The target is tRNA-specific adenosine deaminase: MNNEKIKESGLKEIAKIGLENEKISRWRTRLLDYKFNDAYPDDKYVWLTNVLALKGVNSGNFGVGCILVDVYGNVVVQGHNEVFHPYFRSDRHAEMVVMDEFEDIQLDISKIQFTLYTSLESCPMCFVRLITSGVNKVLYASPDMTGGMVREKKNLPQFWLDLYEGKVFSQARCSQELINAANEIFHLNVDELIKKIKNIHAMKKRS

The starting binder is a nanobody, numbered sequentially along its chain: QVQLQESGGGLVQAGGSLRLSCAASGNIYSNRVRGWYRQAPGKEREFVAAINSNEYTKYADSVKGRFTISRDNAKNTVYLQMNSLKPEDTAVYYCASKSRRYWGQGTQVTVSS

The two are predicted to dock like this:
Amino acid sequence: MNNEKIKESGLKEIAKIGLENEKISRWRTRLLDYKFNDAYPDDKYVWLTNVLALKGVNSGNFGVGCILVDVYGNVVVQGHNEVFHPYFRSDRHAEMVVMDEFEDIQLDISKIQFTLYTSLESCPMCFVRLITSGVNKVLYASPDMTGGMVREKKNLPQFWLDLYEGKVFSQARCSQELINAANEIFHLNVDELIKKIKNIHAMKKRS
Amino acid sequence: QVQLQESGGGLVQAGGSLRLSCAASGNIYSNRVRGWYRQAPGKEREFVAAINSNEYTKYADSVKGRFTISRDNAKNTVYLQMNSLKPEDTAVYYCASKSRRYWGQGTQVTVSS
């Protein structure tokens, strides 16, 4: 239904990704050439989160992309991880970036149903943020076996499980190719960035 | 750190049009969400319109269908096209950035009957 609009948005973002880095350039080409599989209702949205994730990697941030979609299928907000650039913010995960911008523009408290798509399973911080925000549906592409909270939500205190009631946080219905792409894009630079975080923590341990 | 400058206000007869501009300078990361607010004499400042980085727009009910917010990212400028103006639209119009942390000095719009 909105395939042409989503494709146009993603091509605009792909155009902003440089060609200097071989690994990024290879993924840029694969995403550019990807053809939506309409057998999967979430395919085009996950594809767009993968484009944004690659843009995050290109900017020196974690490779996680996120969009918020309204009931008509329109992308209302899009973003990616910004923990390291333009400056360090430990809280600027992709979901936080998107929800901050959404909440900045949304003035009335009446509920409108939205779906958040993220390329990587939300961490504990983002999971709780999304519960408190009132977003009804959260769909991730790649599970995060080390830091993901969606599949581990039963381990949260009961208060949060009660607040979760009636929401749907689960894996998106998209091609396996897009799930694999989400995982691989995240891993392009994750080890380097974890080292940066550990260095920041070690420098703060002064006596 | 962010400076916002409004322009385009003035006196106009009811039914007329004006276009307000808001140029921003400084830290562009503070400019993801831009908005217009207005304050009539003796009243509180009220929301008029907002636009985000993806050009999603939100309008106050009182201006829907008459006002259009837009942005030109190359000029770092946000516009408010105001059509079918009414005396009730008379106010100082302020542009704002990032959760209303940064404000311009305002531009007067006066709509005569």

All structures and binding effects described here are predicted by computation, and none has been measured.

The first mutant is Val33Pro/Asn54Asp/Tyr56Leu. In CDR1, Val33 packs against target Glu101, Asp104 and Ile105. In CDR2, Asn54 hydrogen-bonds to the backbone of target Val75, and Tyr56 rests on target Val76 and Ile105. As far as predicted binding goes, the combination is severely detrimental. No reliable pose emerges, so the damage cannot be apportioned, although proline constrains the backbone and aspartate brings charge to a largely nonpolar patch.

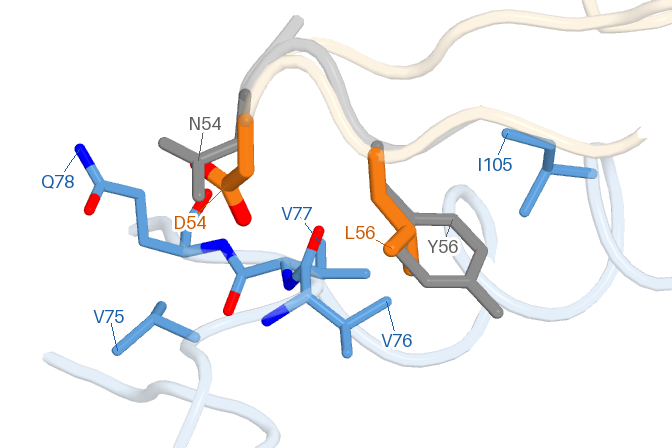
Asn54Asp and Tyr56Leu overlaid on the parent's pose near target Val75 to Gln78 and Ile105, with old side chains gray, new ones orange and target residues blue. Here and below, any dashes link polar atoms that lie close in one sampled model; a bond that most other predictions lack is treated as absent in the text.

Asn54Ile alone replaces the amide that bonds to the backbone of target Val75. What happens to predicted binding is that it goes up. Isoleucine lies along target Val75, Val76, Val77 and Gln78, while binder Tyr29 gains contact with target Tyr87. Covering this valine-rich stretch is probably worth more than one hydrogen bond. The mutant becomes the parent sequence, the best design so far and the basis for further substitutions.

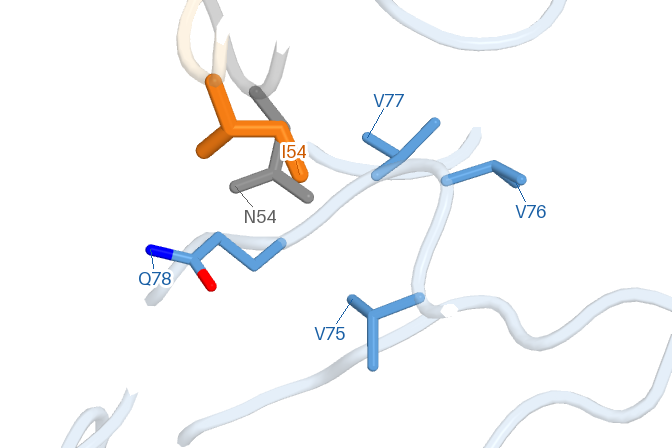
Asn54Ile beside target Val75, Val76, Val77 and Gln78.

Lys58Arg/Lys98Gly alters CDR2 and CDR3. Lys58 packs against target Gln106 and bonds to its backbone, while Lys98 sits near the like charge of target Arg89. From what the model says, the pair likely has little effect on binding. Arg58 contacts target Ile105 and Gln106 without the hydrogen bond, and Gly98 only grazes target Asp104. Relief of repulsion may offset the lost bond. The parent sequence stands.

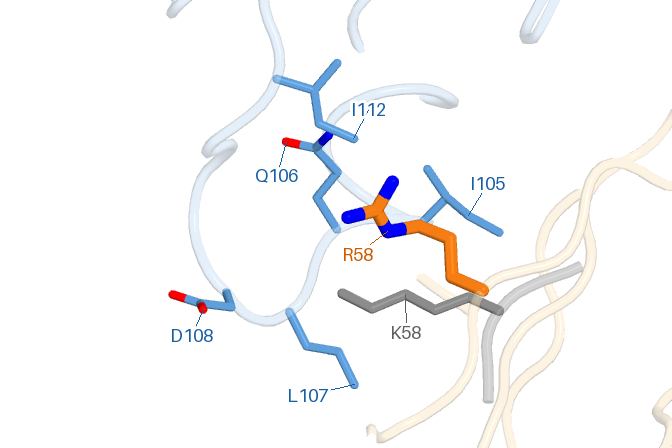
Lys58Arg with target Ile105, Gln106, Leu107 and Asp108.

In Arg32Asn/Ile51Leu, the CDR1 arginine being replaced forms salt bridges with target Glu82 and Glu101, despite lying near target Arg92. Ile51, in CDR2, only brushes target Ile105. With these substitutions, the binder may well bind the target far less avidly, and they are discarded. The model finds no dependable pose. Removing the charge that pairs with two glutamates is a plausible cause, though Ile51Leu could also disturb the nanobody's own packing.

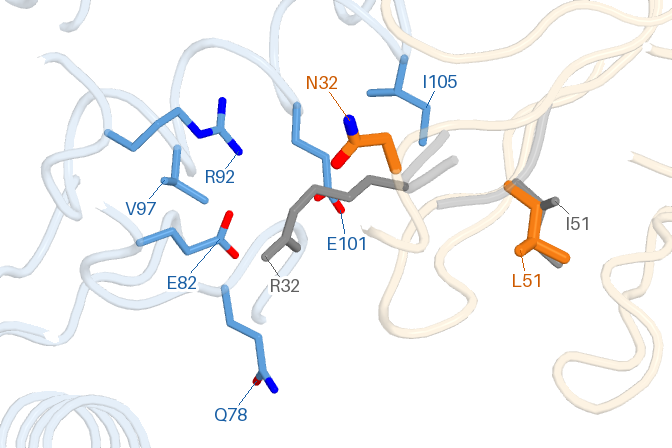
Arg32Asn and Ile51Leu near target Glu82, Arg92, Glu101 and Ile105.

Lys58Arg/Ser99Gly again replaces the lysine at target Gln106, along with the CDR3 serine that hydrogen-bonds to target Asp104. As far as computed binding goes, this pair is roughly neutral and is not kept. Arg58 bonds to the backbone of target Ile105 and Gln106 and reaches target Leu107, whereas Gly99 makes only glancing contact. The serine's bond seems dispensable or compensated.

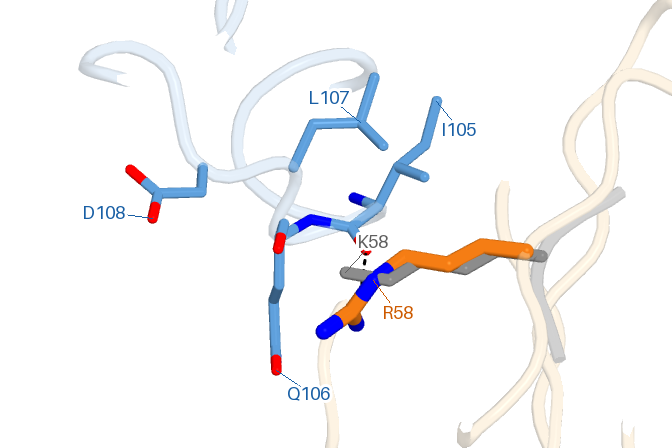
Lys58Arg with target Ile105 through Asp108.

Tyr29Arg/Lys58Arg couples the same lysine substitution to one in CDR1, where Tyr29 lies against target Pro86 and Tyr87 and hydrogen-bonds to the latter. Predicted binding stays about where it was, and the parent sequence is retained. Arg58 bonds to the backbone of target Ile105. Arg29 makes a salt bridge with target Glu82 and backbone bonds to Glu82 and Tyr87, but also approaches target Arg89 and Arg92. Attraction and repulsion may largely cancel.

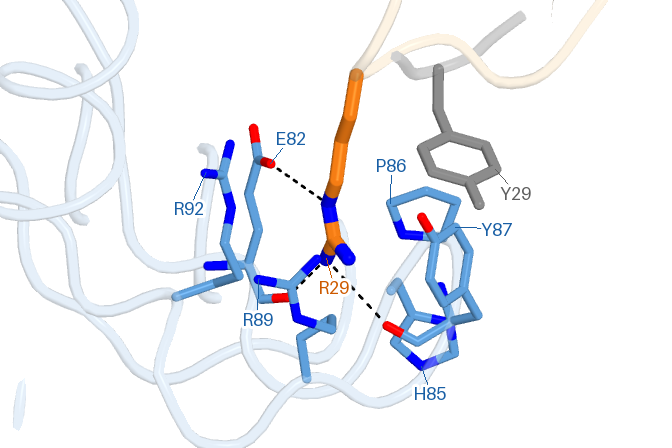
Tyr29Arg among target Glu82, Pro86, Tyr87, Arg89 and Arg92.

Lys98Gly/Ser99Gly removes both the lysine near target Arg89 and the serine bonded to target Asp104. From what the model says, this likely enhances binding. The glycines scarcely meet the target, but contacts rearrange elsewhere. Binder Phe47 gains target Leu107, Ala50 gains target Ile105, and Tyr56 moves from Leu107 to Ile105, while binder Lys58 loses its bond to target Gln106. A less bulky, less positive CDR3 may let these nonpolar surfaces settle together. Neither glycine helped when paired with Lys58Arg, so the credit belongs to the pair, which enters the parent sequence.

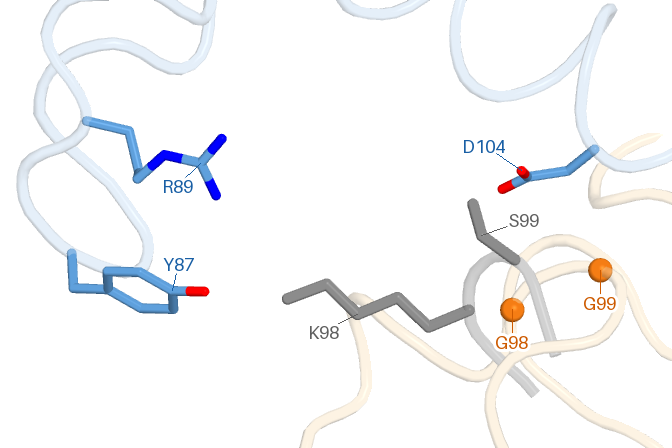
Lys98Gly and Ser99Gly near target Tyr87, Arg89 and Asp104.

Ser53Asp changes a CDR2 residue that hydrogen-bonds to target Glu101 through both backbone and side chain. With it, the binder may well bind the target less avidly. Both bonds disappear, and binder Tyr29 loses contact with target Arg92. A hydroxyl can donate a hydrogen bond to glutamate, whereas a second carboxylate probably repels it. Ser53 stays.

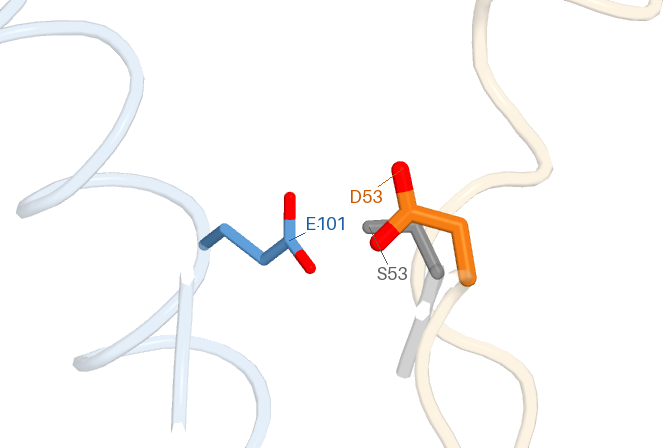
Ser53Asp next to target Glu101.

Ser30Asp/Glu55Ser/Arg100Glu makes one substitution in each CDR. Ser30 and Glu55 have no persistent target contact, and Arg100 only skims target Leu107. As far as predicted binding goes, the combination is beneficial, and all three are carried forward. Asp30 and Ser55 remain out of contact, Glu100 grazes target Gln106, and binder Arg32 actually loses its salt bridge with target Glu101. The contacts do not explain the gain.

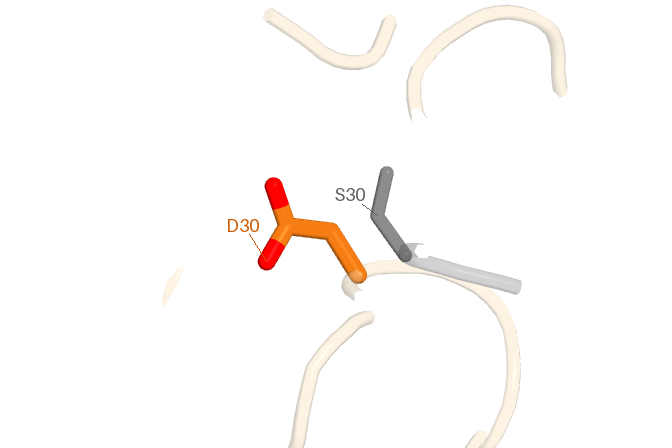
Ser30Asp, with no target residue close enough to be drawn.

Ser53Asp is now made in the updated parent sequence, where the serine still bonds twice to target Glu101. Modelled binding goes down, and the substitution is again dropped. Aspartate faces the like charge without either bond, and binder Asn52 no longer packs against that glutamate. A new hydrogen bond from binder Tyr37 to target Gln106 appears insufficient to compensate.

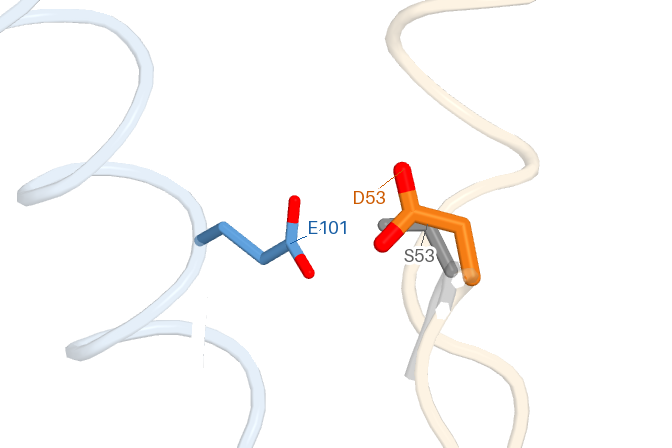
Ser53Asp and target Glu101 in the updated background.

Ile54Val/Glu100Arg shortens the side chain covering target Val75 to Gln78 and reverses the charge of the residue grazing target Gln106. From what the model says, this likely diminishes binding sharply, so the parent sequence stands. Valine reaches only target Val76 and Gln78, and Arg100 has no lasting contact, although binder Arg32 regains its bridge to target Glu101. Reduced nonpolar coverage and the charge reversal may both contribute.

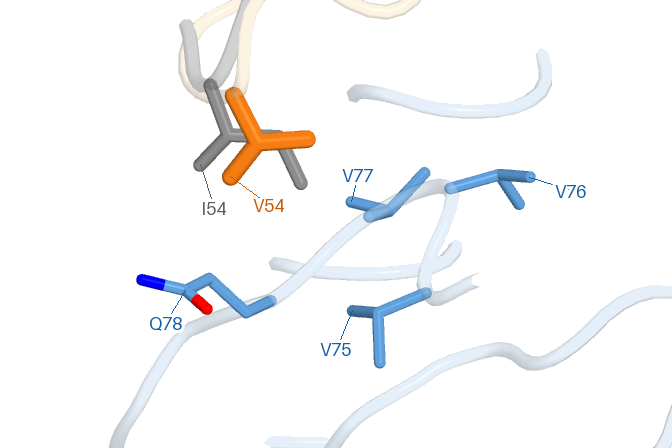
Ile54Val beside target Val75 through Gln78.

Tyr29Arg/Ser53Tyr/Gly99Lys spans all three loops. Tyr29 rests on target Pro86, Ser53 bonds to target Glu101, and Gly99 lightly touches target Asp104 and Gln106. With this mutant, binding may well be much weaker, and it is set aside. Arg29 again pairs with target Glu82 near Arg89 and Arg92, while binder Arg32 switches from Glu82 to target Glu101. Tyr53 keeps only the backbone bond, and Lys99 packs against target Asp104. Since Arg29 was tolerated earlier, suspicion leans toward the other two substitutions, though neither is isolated.

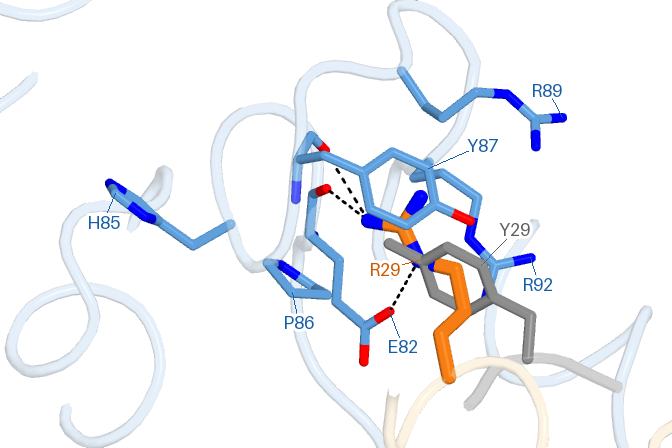
Tyr29Arg with target Glu82, Pro86, Tyr87, Arg89 and Arg92.

Tyr29Leu/Ser53Leu puts leucine in place of the ring on target Pro86 and the serine at target Glu101. As far as predicted binding goes, the pair is strongly detrimental and is rejected. No credible pose is obtained. Leucine's side chain cannot hydrogen-bond to glutamate, which fits the other losses at position 53, but Tyr29Leu may share the blame.

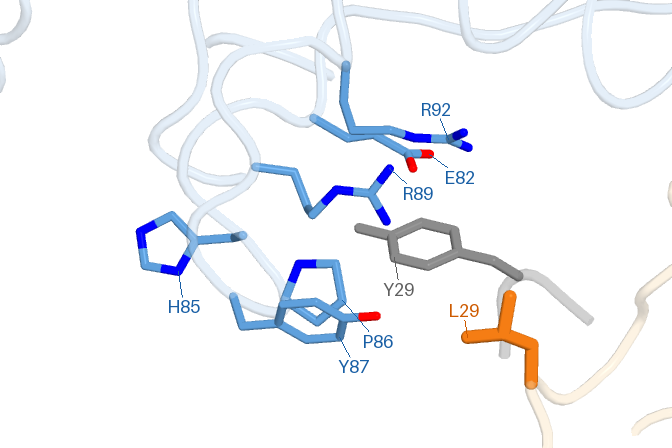
Tyr29Leu overlaid on the parent's pose near target Glu82, Pro86, Tyr87 and Arg92.

Ile28Asp/Arg34Ile changes two CDR1 residues that lack steady target contacts. What happens to computed binding is that it rises, and this mutant becomes the parent sequence. Neither new residue engages the target. Instead, binder Tyr29 leaves target Pro86 to pack against target Val97 and Asp100, hydrogen-bonding to the aspartate, and binder Arg32 is no longer close to target Arg92. The pair probably acts indirectly, by repositioning CDR1.

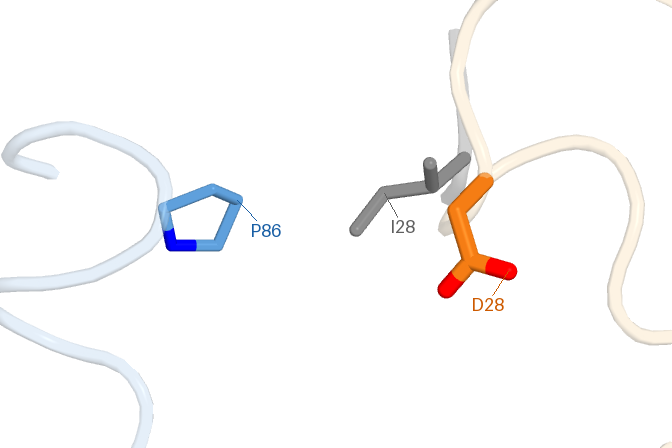
Ile28Asp near target Pro86.

Tyr29Phe/Asn52Ser trims two side chains. Tyr29 lies against target Arg92, Val97 and Asp100 and bonds to the last. Asn52, in CDR2, bonds to target Glu101 and the backbone of Val76, and packs against Glu101 and Ile105. From what the model says, the pair likely weakens binding greatly, and it is not adopted. The pose shifts, Phe29 has no stable contact, and Ser52 keeps only the bond to target Val76. Binder Ser53 and Asn27 also lose their bonds to target Glu101 and Tyr87, respectively. New salt bridges, including one from binder Asp30 to target Lys16, apparently cannot replace this network.

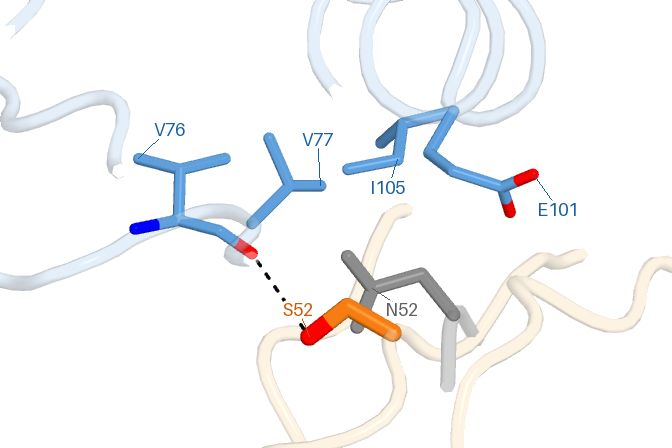
Asn52Ser with target Val76, Val77, Glu101 and Ile105.

Asn27Ile/Val33Asn exchanges polar and nonpolar character within CDR1. Asn27 hydrogen-bonds to target Tyr87, and Val33 sits against target Glu101, Asp104 and Ile105. With this pair, the binder may well hold the target far less tightly, so the parent sequence is kept. Ile27 makes no steady contact. Asn33 forms several bonds to target Glu101, but the pose moves and binder Tyr29 loses its hold on target Arg92, Val97 and Asp100. The added bonds seem to come at the expense of the loop's overall fit.

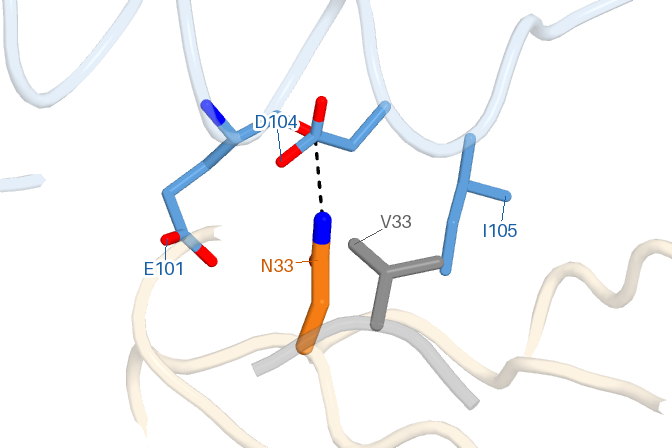
Val33Asn with target Glu101, Asp104 and Ile105.

Glu100Asn neutralizes the CDR3 residue that just brushes target Gln106. As far as predicted binding goes, it is detrimental, and Glu100 stays. Asn100 has no regular contact, binder Lys58 loses its bond to the backbone of target Gln106, and binder Arg101 loses its salt bridge with target Asp104. The glutamate may help orient these basic side chains, which would also fit the poor result for the mutant containing Glu100Arg.

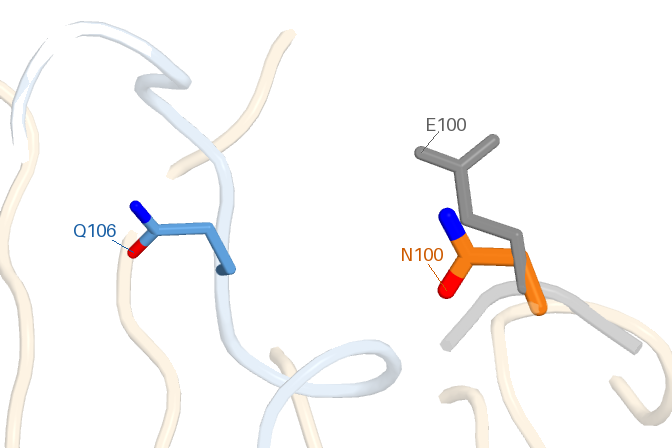
Glu100Asn near target Gln106.

The best design is therefore the parent sequence carrying Ile28Asp, Ser30Asp, Arg34Ile, Asn54Ile, Glu55Ser, Lys98Gly, Ser99Gly and Arg100Glu. It is predicted to bind far better than the starting nanobody, with a confidently modelled interface.

Its sequence is: QVQLQESGGGLVQAGGSLRLSCAASGNDYDNRVIGWYRQAPGKEREFVAAINSISYTKYADSVKGRFTISRDNAKNTVYLQMNSLKPEDTAVYYCASGGERYWGQGTQVTVSS

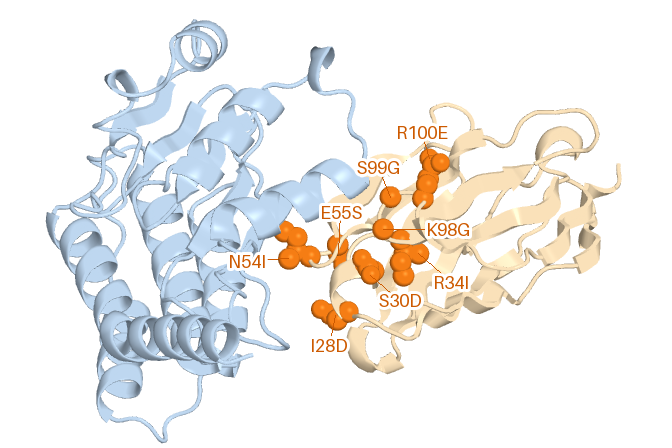
The final complex, with the target pale blue, the binder pale orange and side chains that differ from the start shown as orange spheres.

The predictions favor a binder built around the target helix bearing Glu101, Asp104 and Ile105. Binder Asn52 and Ser53 supply compact hydrogen-bond donors to the glutamate, with Val33 packed alongside. A sufficiently long nonpolar side chain, Ile54, covers target Val75 to Gln78, and Tyr56 lies on target Val76, Ile105 and Leu107. In CDR1, Tyr29 offers a ring and hydroxyl to target Val97 and Asp100, Arg32 pairs with target Glu82, and Asn27 bonds to target Tyr87. At the other edge, binder Lys58 and the backbone of Gly99 bond to target Gln106, and binder Arg101 pairs with target Asp104.

Residues with little direct contact also appear to matter, with glycines favored together at binder positions 98 and 99, glutamate at 100, and Asp28 together with Ile34. The clearest thing to avoid is an acid at position 53, facing target Glu101. On the evidence of combined substitutions only, the predictions also disfavor bulk at 53, shorter side chains at 32, 52 or 54, and proline or asparagine at 33.